Shaping a minibinder for a LytTR family protein

The target is a LytTR family transcriptional regulator DNA-binding domain-containing protein from Atopobiaceae, or possibly one domain of it. The site spans a helix, a nearby strand and adjoining loops, mixing hydrophobic and charged residues. Every structure and every effect on binding described here comes from computation rather than experiment.

Target sequence: MEVRVIEEKGRRSIAVRVLSAPGDGRAAALARRISLLDGRVSGYPAGGPERRLVALADIVLFEVAETRARMLLRSGEELESTLRLCEIETALEGSEFVRVSRQIIVNFALVRTIRPELAGRLTLRLENGCEVLVTRTYVSAIRRRLEMGDSYEKR

Starting minibinder: NRYEEWAEWFRWFRRLIARLERRLDQVESEDPGGPEAQRLRRQLRRLLRFLMIFAEEFEEAQAA

Folding the sequences together gives this model.
Amino acid sequence: MEVRVIEEKGRRSIAVRVLSAPGDGRAAALARRISLLDGRVSGYPAGGPERRLVALADIVLFEVAETRARMLLRSGEELESTLRLCEIETALEGSEFVRVSRQIIVNFALVRTIRPELAGRLTLRLENGCEVLVTRTYVSAIRRRLEMGDSYEKR
Amino acid sequence: NRYEEWAEWFRWFRRLIARLERRLDQVESEDPGGPEAQRLRRQLRRLLRFLMIFAEEFEEAQAA
């Protein structure tokens, strides 16, 4: 794979073009990963096939739905993801997104309170009022997130 | 019991905050107002906010 940096006078933003043979699925996969580095993911609105790019900062949580993940936005809108929860966890490693159970990844930047529960569990209350259970095996990820600095903000 | 879980988390928060405050003092002495000091200040502010809200939630639950 060839990578070049081209400087252009008058450019105000970075652009990325992925060039490939027709039908090469690796190009689309790479473009999705580059979008994630720019803090965006693809989602599908209910009732339509049209894909929409969503800023990661606008996502409250991802949760398991049948075969793919679903995302809940700060607006209250729900979108379907093109990715499984495990793929999202890997792609967002080190970010504000923390897996808190087999079923849920939360945006820790939007967590308001942490409440200890019996059996070593936690309840997180999110800014939208939702409560999410952190199961015992995932509590260490919460401690790790709290120990990390704010190193993943855009800009 | 839940109070024991709460107390463990409270002590954990206090220890982490104290450790980060000492680290901030060290970093400030070498590079005042630098990017690492600013990062530590933001992290401490976040942890203190959690601790304050955590304490308020606990008090409200006891009052009910």

The binder has two helices and 64 residues, so every residue below numbered 96 or higher is the target's. Each round mutates the parent sequence, meaning the best design so far.

In round one, tryptophan in place of Phe13 and methionine in place of Phe50 make for a far worse predicted binder. Phe50 lies against the target's Phe108, Val111, Arg112, Ile114 and Leu146, whereas methionine reaches only Thr113 and Ile114. Trp13 gives up Leu146, and the binder shifts. Lost hydrophobic packing is a likely cause.

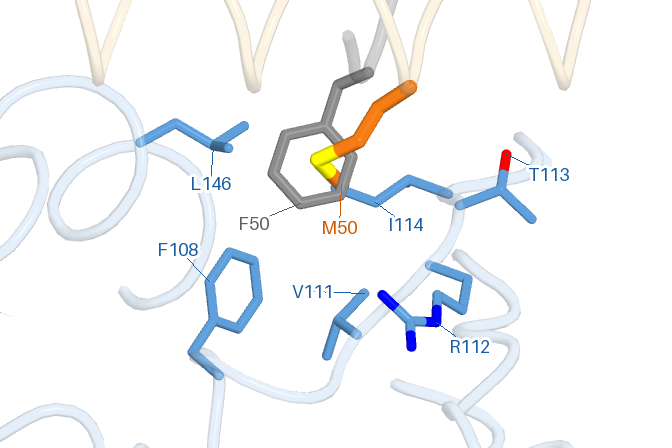
Methionine (orange) in place of Phe50 (gray), with the target's Phe108, Ile114 and Leu146 in blue. Each close-up shows one of several predicted models, with close polar atoms joined by dashes; some don't hold up in repeat predictions, and the text doesn't count them.

Round two puts leucine in place of Trp9 and glutamate in place of Ile53, and the modelled grip loosens sharply. Trp9 spans the target's Pro116, Leu122, Val139 and Arg143, while Ile53 rests on Thr113. The variant cannot be placed reliably, but leucine may be too small to cover that surface.

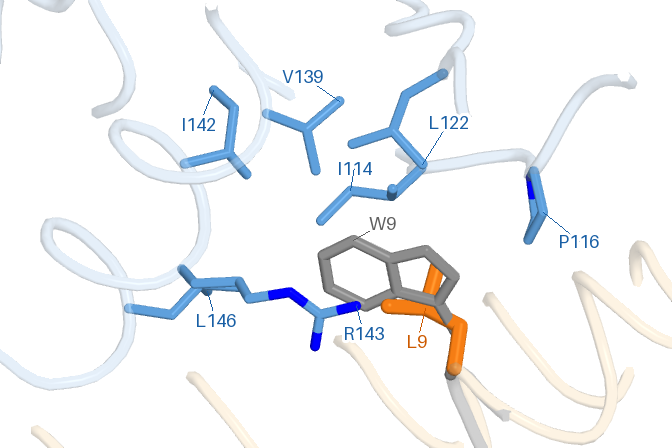
Leucine in place of Trp9, overlaid on the parent pose near the target's Pro116, Leu122 and Val139.

Under round three's alanine in place of Arg42 and isoleucine in place of Gln43, predicted affinity goes down steeply. Arg42 pairs with the target's Asp150, and Gln43 hydrogen-bonds to the backbone of Leu146, Glu147 and Met148. No dependable pose emerges, and neither new side chain could supply those polar interactions.

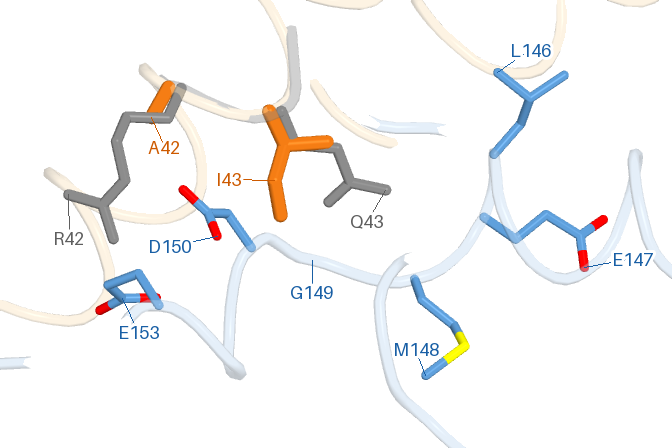
Alanine and isoleucine in place of Arg42 and Gln43, overlaid near the target's Leu146 to Asp150.

Round four brings phenylalanine in place of Trp6 and leucine in place of Ile53, and computed binding strength is higher than the parent's. Phe6 settles onto the target's Pro116, which tryptophan only grazes, and Leu53 reaches Arg112 as well as Thr113. Both stay hydrophobic, suggesting a gain from shape. Both are carried forward.

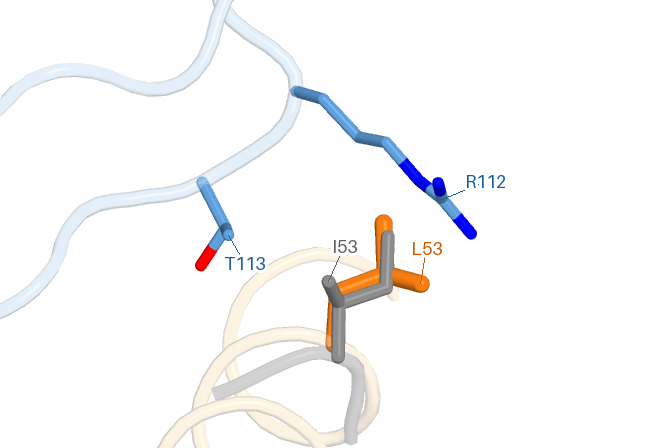
Leucine in place of Ile53, beside the target's Arg112 and Thr113.

With phenylalanine in place of Trp12 and glutamine in place of Glu57, round five's variant is predicted to bind far worse than its parent. Trp12 covers the target's Arg143, Leu146 and Glu147, and Glu57 forms salt bridges with Arg115 and Arg125. The new contacts are uncertain, so the smaller ring, the lost charge or both could be responsible.

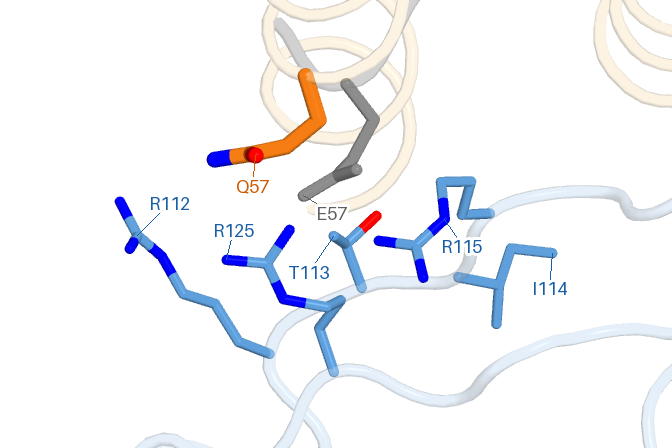
Glutamine in place of Glu57, overlaid near the target's Thr113, Arg115 and Arg125.

In round six, lysine in place of Glu8, leucine in place of Arg46 and threonine in place of Phe50 make for a much worse modelled binder. Salt bridges from Glu8 to the target's Arg143 and from Arg46 to Glu96 disappear. The binder shifts, putting Leu46 on much of Phe50's former patch, while Thr50 meets only Ile114. That rearrangement apparently cannot offset the losses.

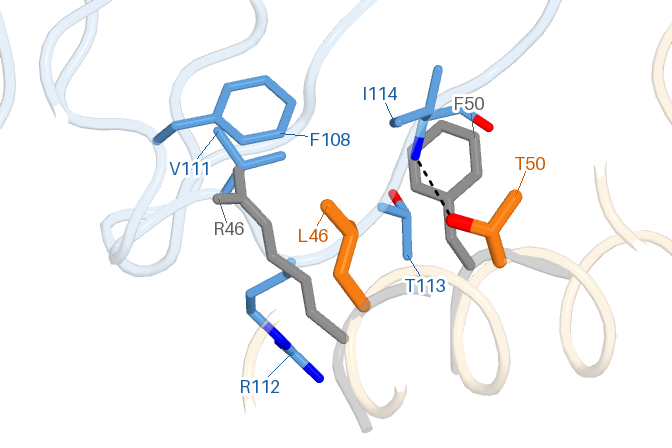
Leucine and threonine in place of Arg46 and Phe50, with the parent overlaid on the new pose near the target's Phe108 and Ile114.

Round seven puts threonine in place of Arg19 and alanine in place of Arg46, and the predicted grip loosens greatly. The arginines pair with the target's Glu147 and Glu96, respectively. The variant has no trustworthy pose, but it plausibly suffers from leaving these acids without partners.

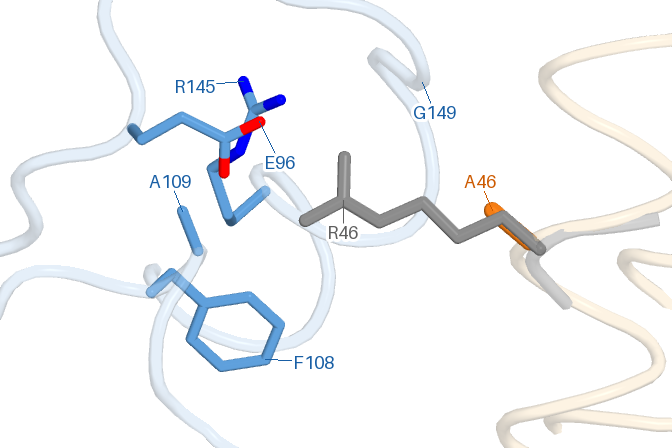
Alanine in place of Arg46, overlaid near the target's Glu96 and Arg145.

Under round eight's isoleucine in place of Arg2, valine in place of Leu47 and glutamate in place of Ala61, computed affinity goes up. Arg2 sits near the target's similarly charged Arg115, whereas Ile2 lies against Pro116 and Glu117. Val47 keeps the contact with Leu146, and Glu61 has no steady partner. Trading repulsion for packing may help, though no mutation is isolated. All three join the parent sequence.

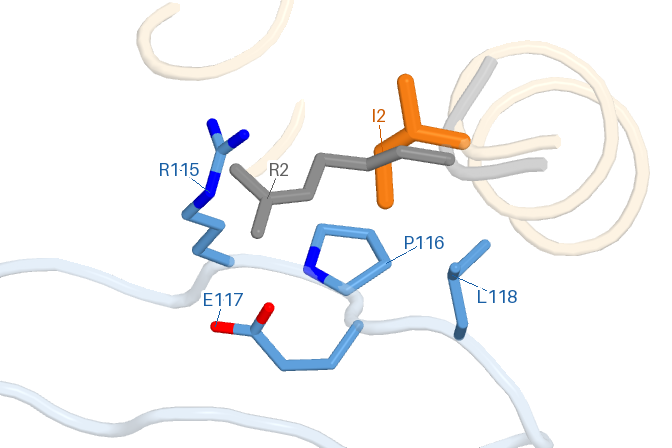
Isoleucine in place of Arg2, beside the target's Arg115, Pro116 and Glu117.

Round nine has glutamate in place of Trp9 and glutamine in place of Glu61, and predicted binding strength is far lower than the parent's. Glu9 keeps the target's Pro116 and forms a salt bridge with Arg143, but loses Leu122 and Val139. Gln61 merely brushes Arg115. A charge pair seems a poor substitute for a broad ring here.

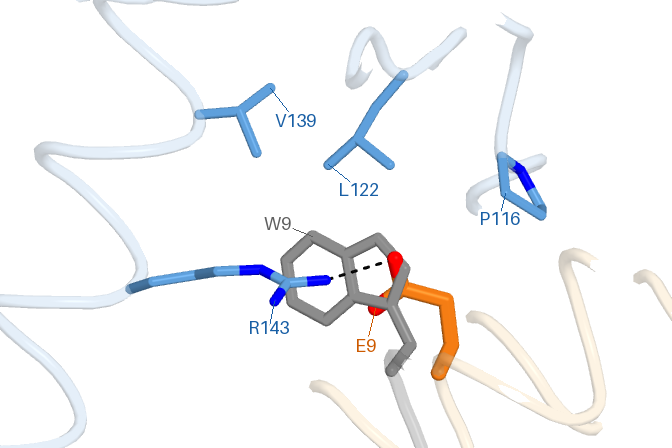
Glutamate in place of Trp9, among the target's Pro116, Leu122, Val139 and Arg143.

With isoleucine in place of Arg39 and phenylalanine in place of Leu53, round ten's variant is expected to bind about as well as its parent. Ile39 makes fuller contact with the target's Asp150, and position 53 trades Ile114 for Arg112 and Thr113. Packing lost elsewhere on Leu146 may cancel any gain. Neither mutation is kept.

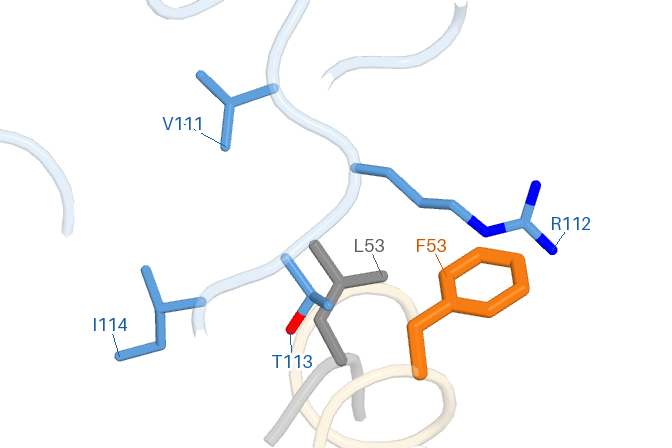
Phenylalanine in place of Leu53, along the target's Val111 to Ile114.

In round eleven, glycine in place of Arg39, methionine in place of Phe54 and glutamine in place of Glu57 leave predicted binding essentially unchanged. Gly39 loses only a glancing contact with the target's Asp150. Met54 retains Pro116 but not Ile114 or Leu122, and Gln57 still leans on Arg115. The ring at 54 seems dispensable, but the parent stands.

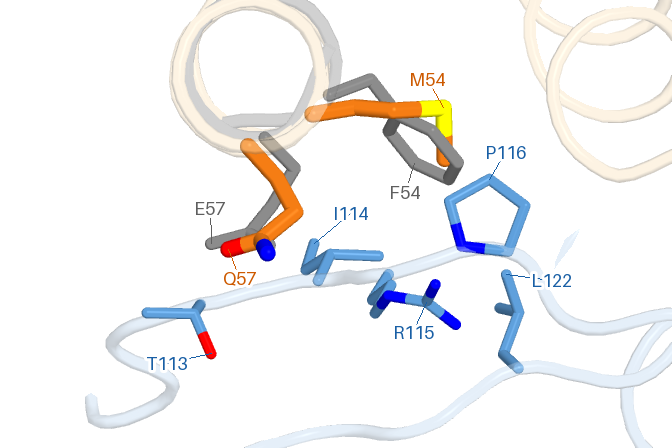
Methionine and glutamine in place of Phe54 and Glu57, near the target's Arg115 and Pro116.

Round twelve puts serine in place of Gln43 and asparagine in place of Arg46, and the modelled grip loosens. Ser43 hydrogen-bonds to the target's backbone at Asp150 instead of Leu146 and Glu147. Asn46 loses arginine's salt bridges to Glu96 and Asp150. Polarity alone appears insufficient without reach or charge.

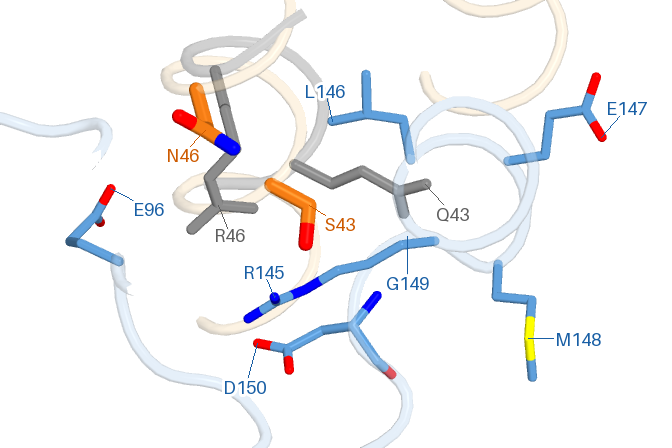
Serine and asparagine in place of Gln43 and Arg46, near the target's Glu96, Leu146 and Asp150.

Under round thirteen's alanine in place of Asp25, arginine in place of Glu30 and glutamine in place of Glu57, predicted affinity holds roughly steady. Positions 25 and 30 have no lasting target contact before or after, which probably explains their tolerance. Gln57 keeps Arg115 and adds Ile114. The parent is retained.

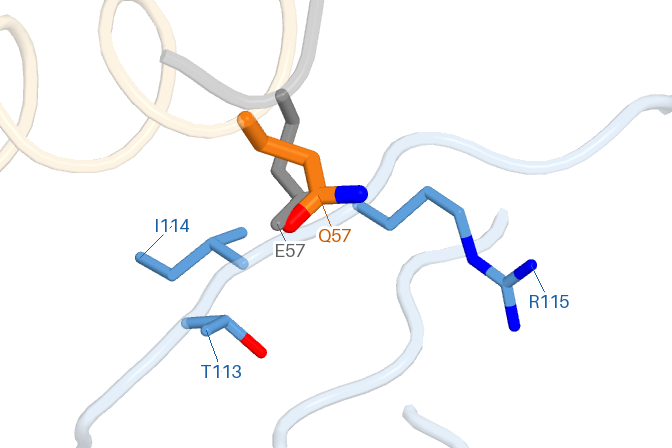
Glutamine in place of Glu57, beside the target's Thr113, Ile114 and Arg115.

Round fourteen brings valine in place of Ile2, glutamate in place of Arg42 and tyrosine in place of Phe54, and computed binding strength is far below the parent's. With no reliable pose, the cause is uncertain. Glu42 could repel the target's Asp150, arginine's partner. Tyrosine adds a hydroxyl where Phe54 meets nonpolar Ile114, Pro116 and Leu122, and valine shortens the reach toward Pro116 and Glu117.

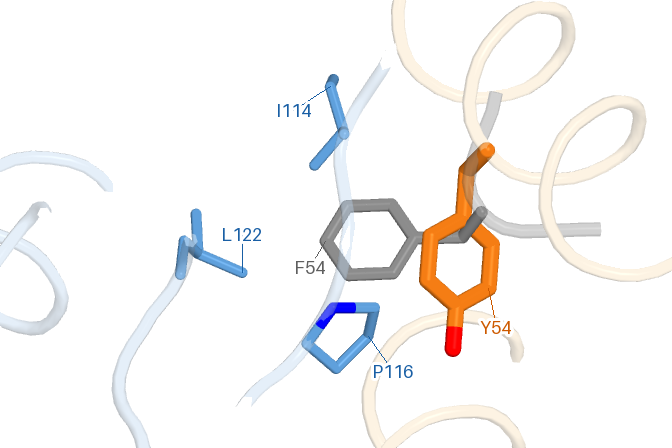
Tyrosine in place of Phe54, overlaid near the target's Ile114, Pro116 and Leu122.

With serine in place of Asn1 and glutamine in place of Glu57, round fifteen's variant is predicted to be about as good a binder as its parent. Position 1 skims the target's Leu118 either way, and Gln57 again keeps Arg115 and adds Ile114. Charge at 57 looks optional in this parent, which stays as it is.

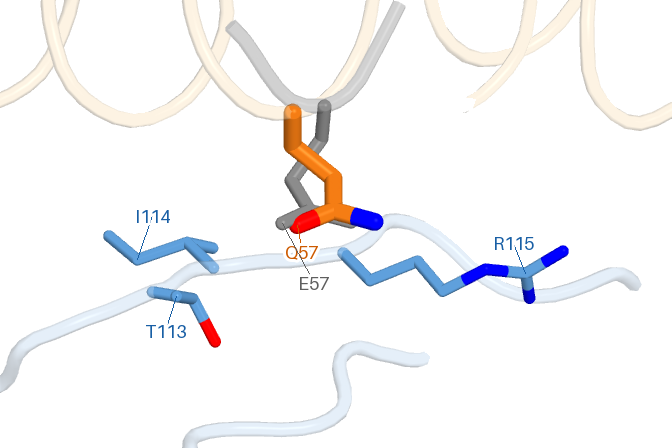
Glutamine in place of Glu57, along the target's Thr113 to Arg115.

In round sixteen, leucine in place of Phe13 and methionine in place of Phe54 make for a better predicted binder. Their own contacts do not explain it: position 13 still only grazes the target's Leu146, and Met54 keeps just Pro116. Elsewhere, Phe50 gains Ile142 and Leu53 gains Val111 and Arg112, so the smaller side chains may let their neighbors settle closer. Both are kept.

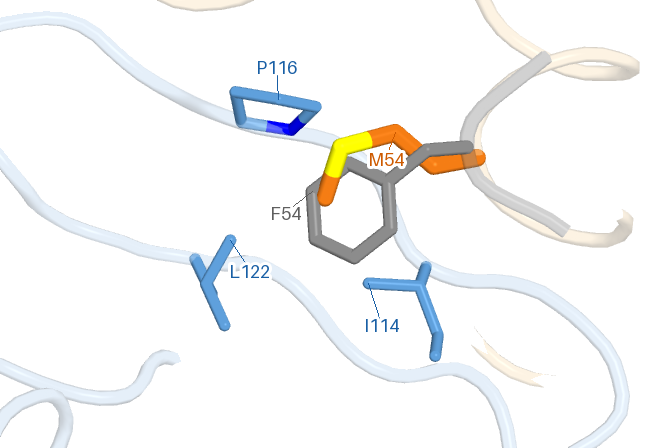
Methionine in place of Phe54, near the target's Ile114, Pro116 and Leu122.

This last variant is the best overall, predicted to bind far better than the start. Its new residues are Ile2, Phe6, Leu13, Val47, Leu53, Met54 and Glu61.

Final sequence: NIYEEFAEWFRWLRRLIARLERRLDQVESEDPGGPEAQRLRRQLRRVLRFLMLMAEEFEEEQAA

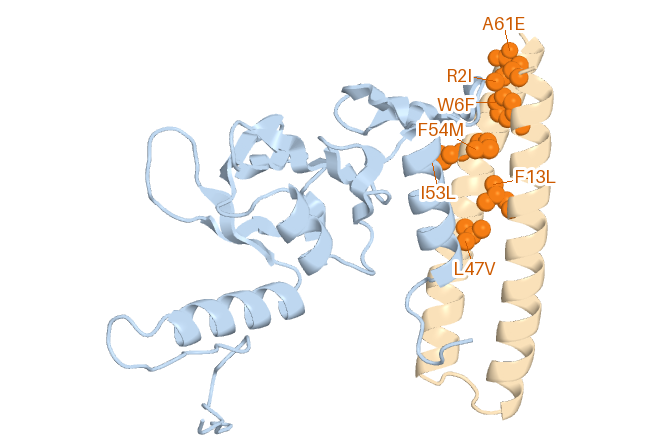
The final complex, with the target pale blue, the binder pale orange and the changed side chains as orange spheres.

The predictions favor a binder with broad aromatic side chains across the target's hydrophobic surface: Trp9 over Pro116, Leu122 and Val139, Trp12 along the helix at Leu146, and Phe50 against Phe108, Ile114 and Ile142. Beside these, they favor long polar side chains, with Arg42 and Arg46 meeting the target's Asp150 and Glu96, and Gln43 reaching its backbone. Moderately sized hydrophobic residues suit binder positions 2, 6, 53 and 54 along the target strand.

Because the mutations come in groups, these individual preferences are inferences. Still, the predictions argue against shrinking the central aromatics or making them polar, shortening Gln43, and removing or reversing the positive charges at binder positions 42 and 46.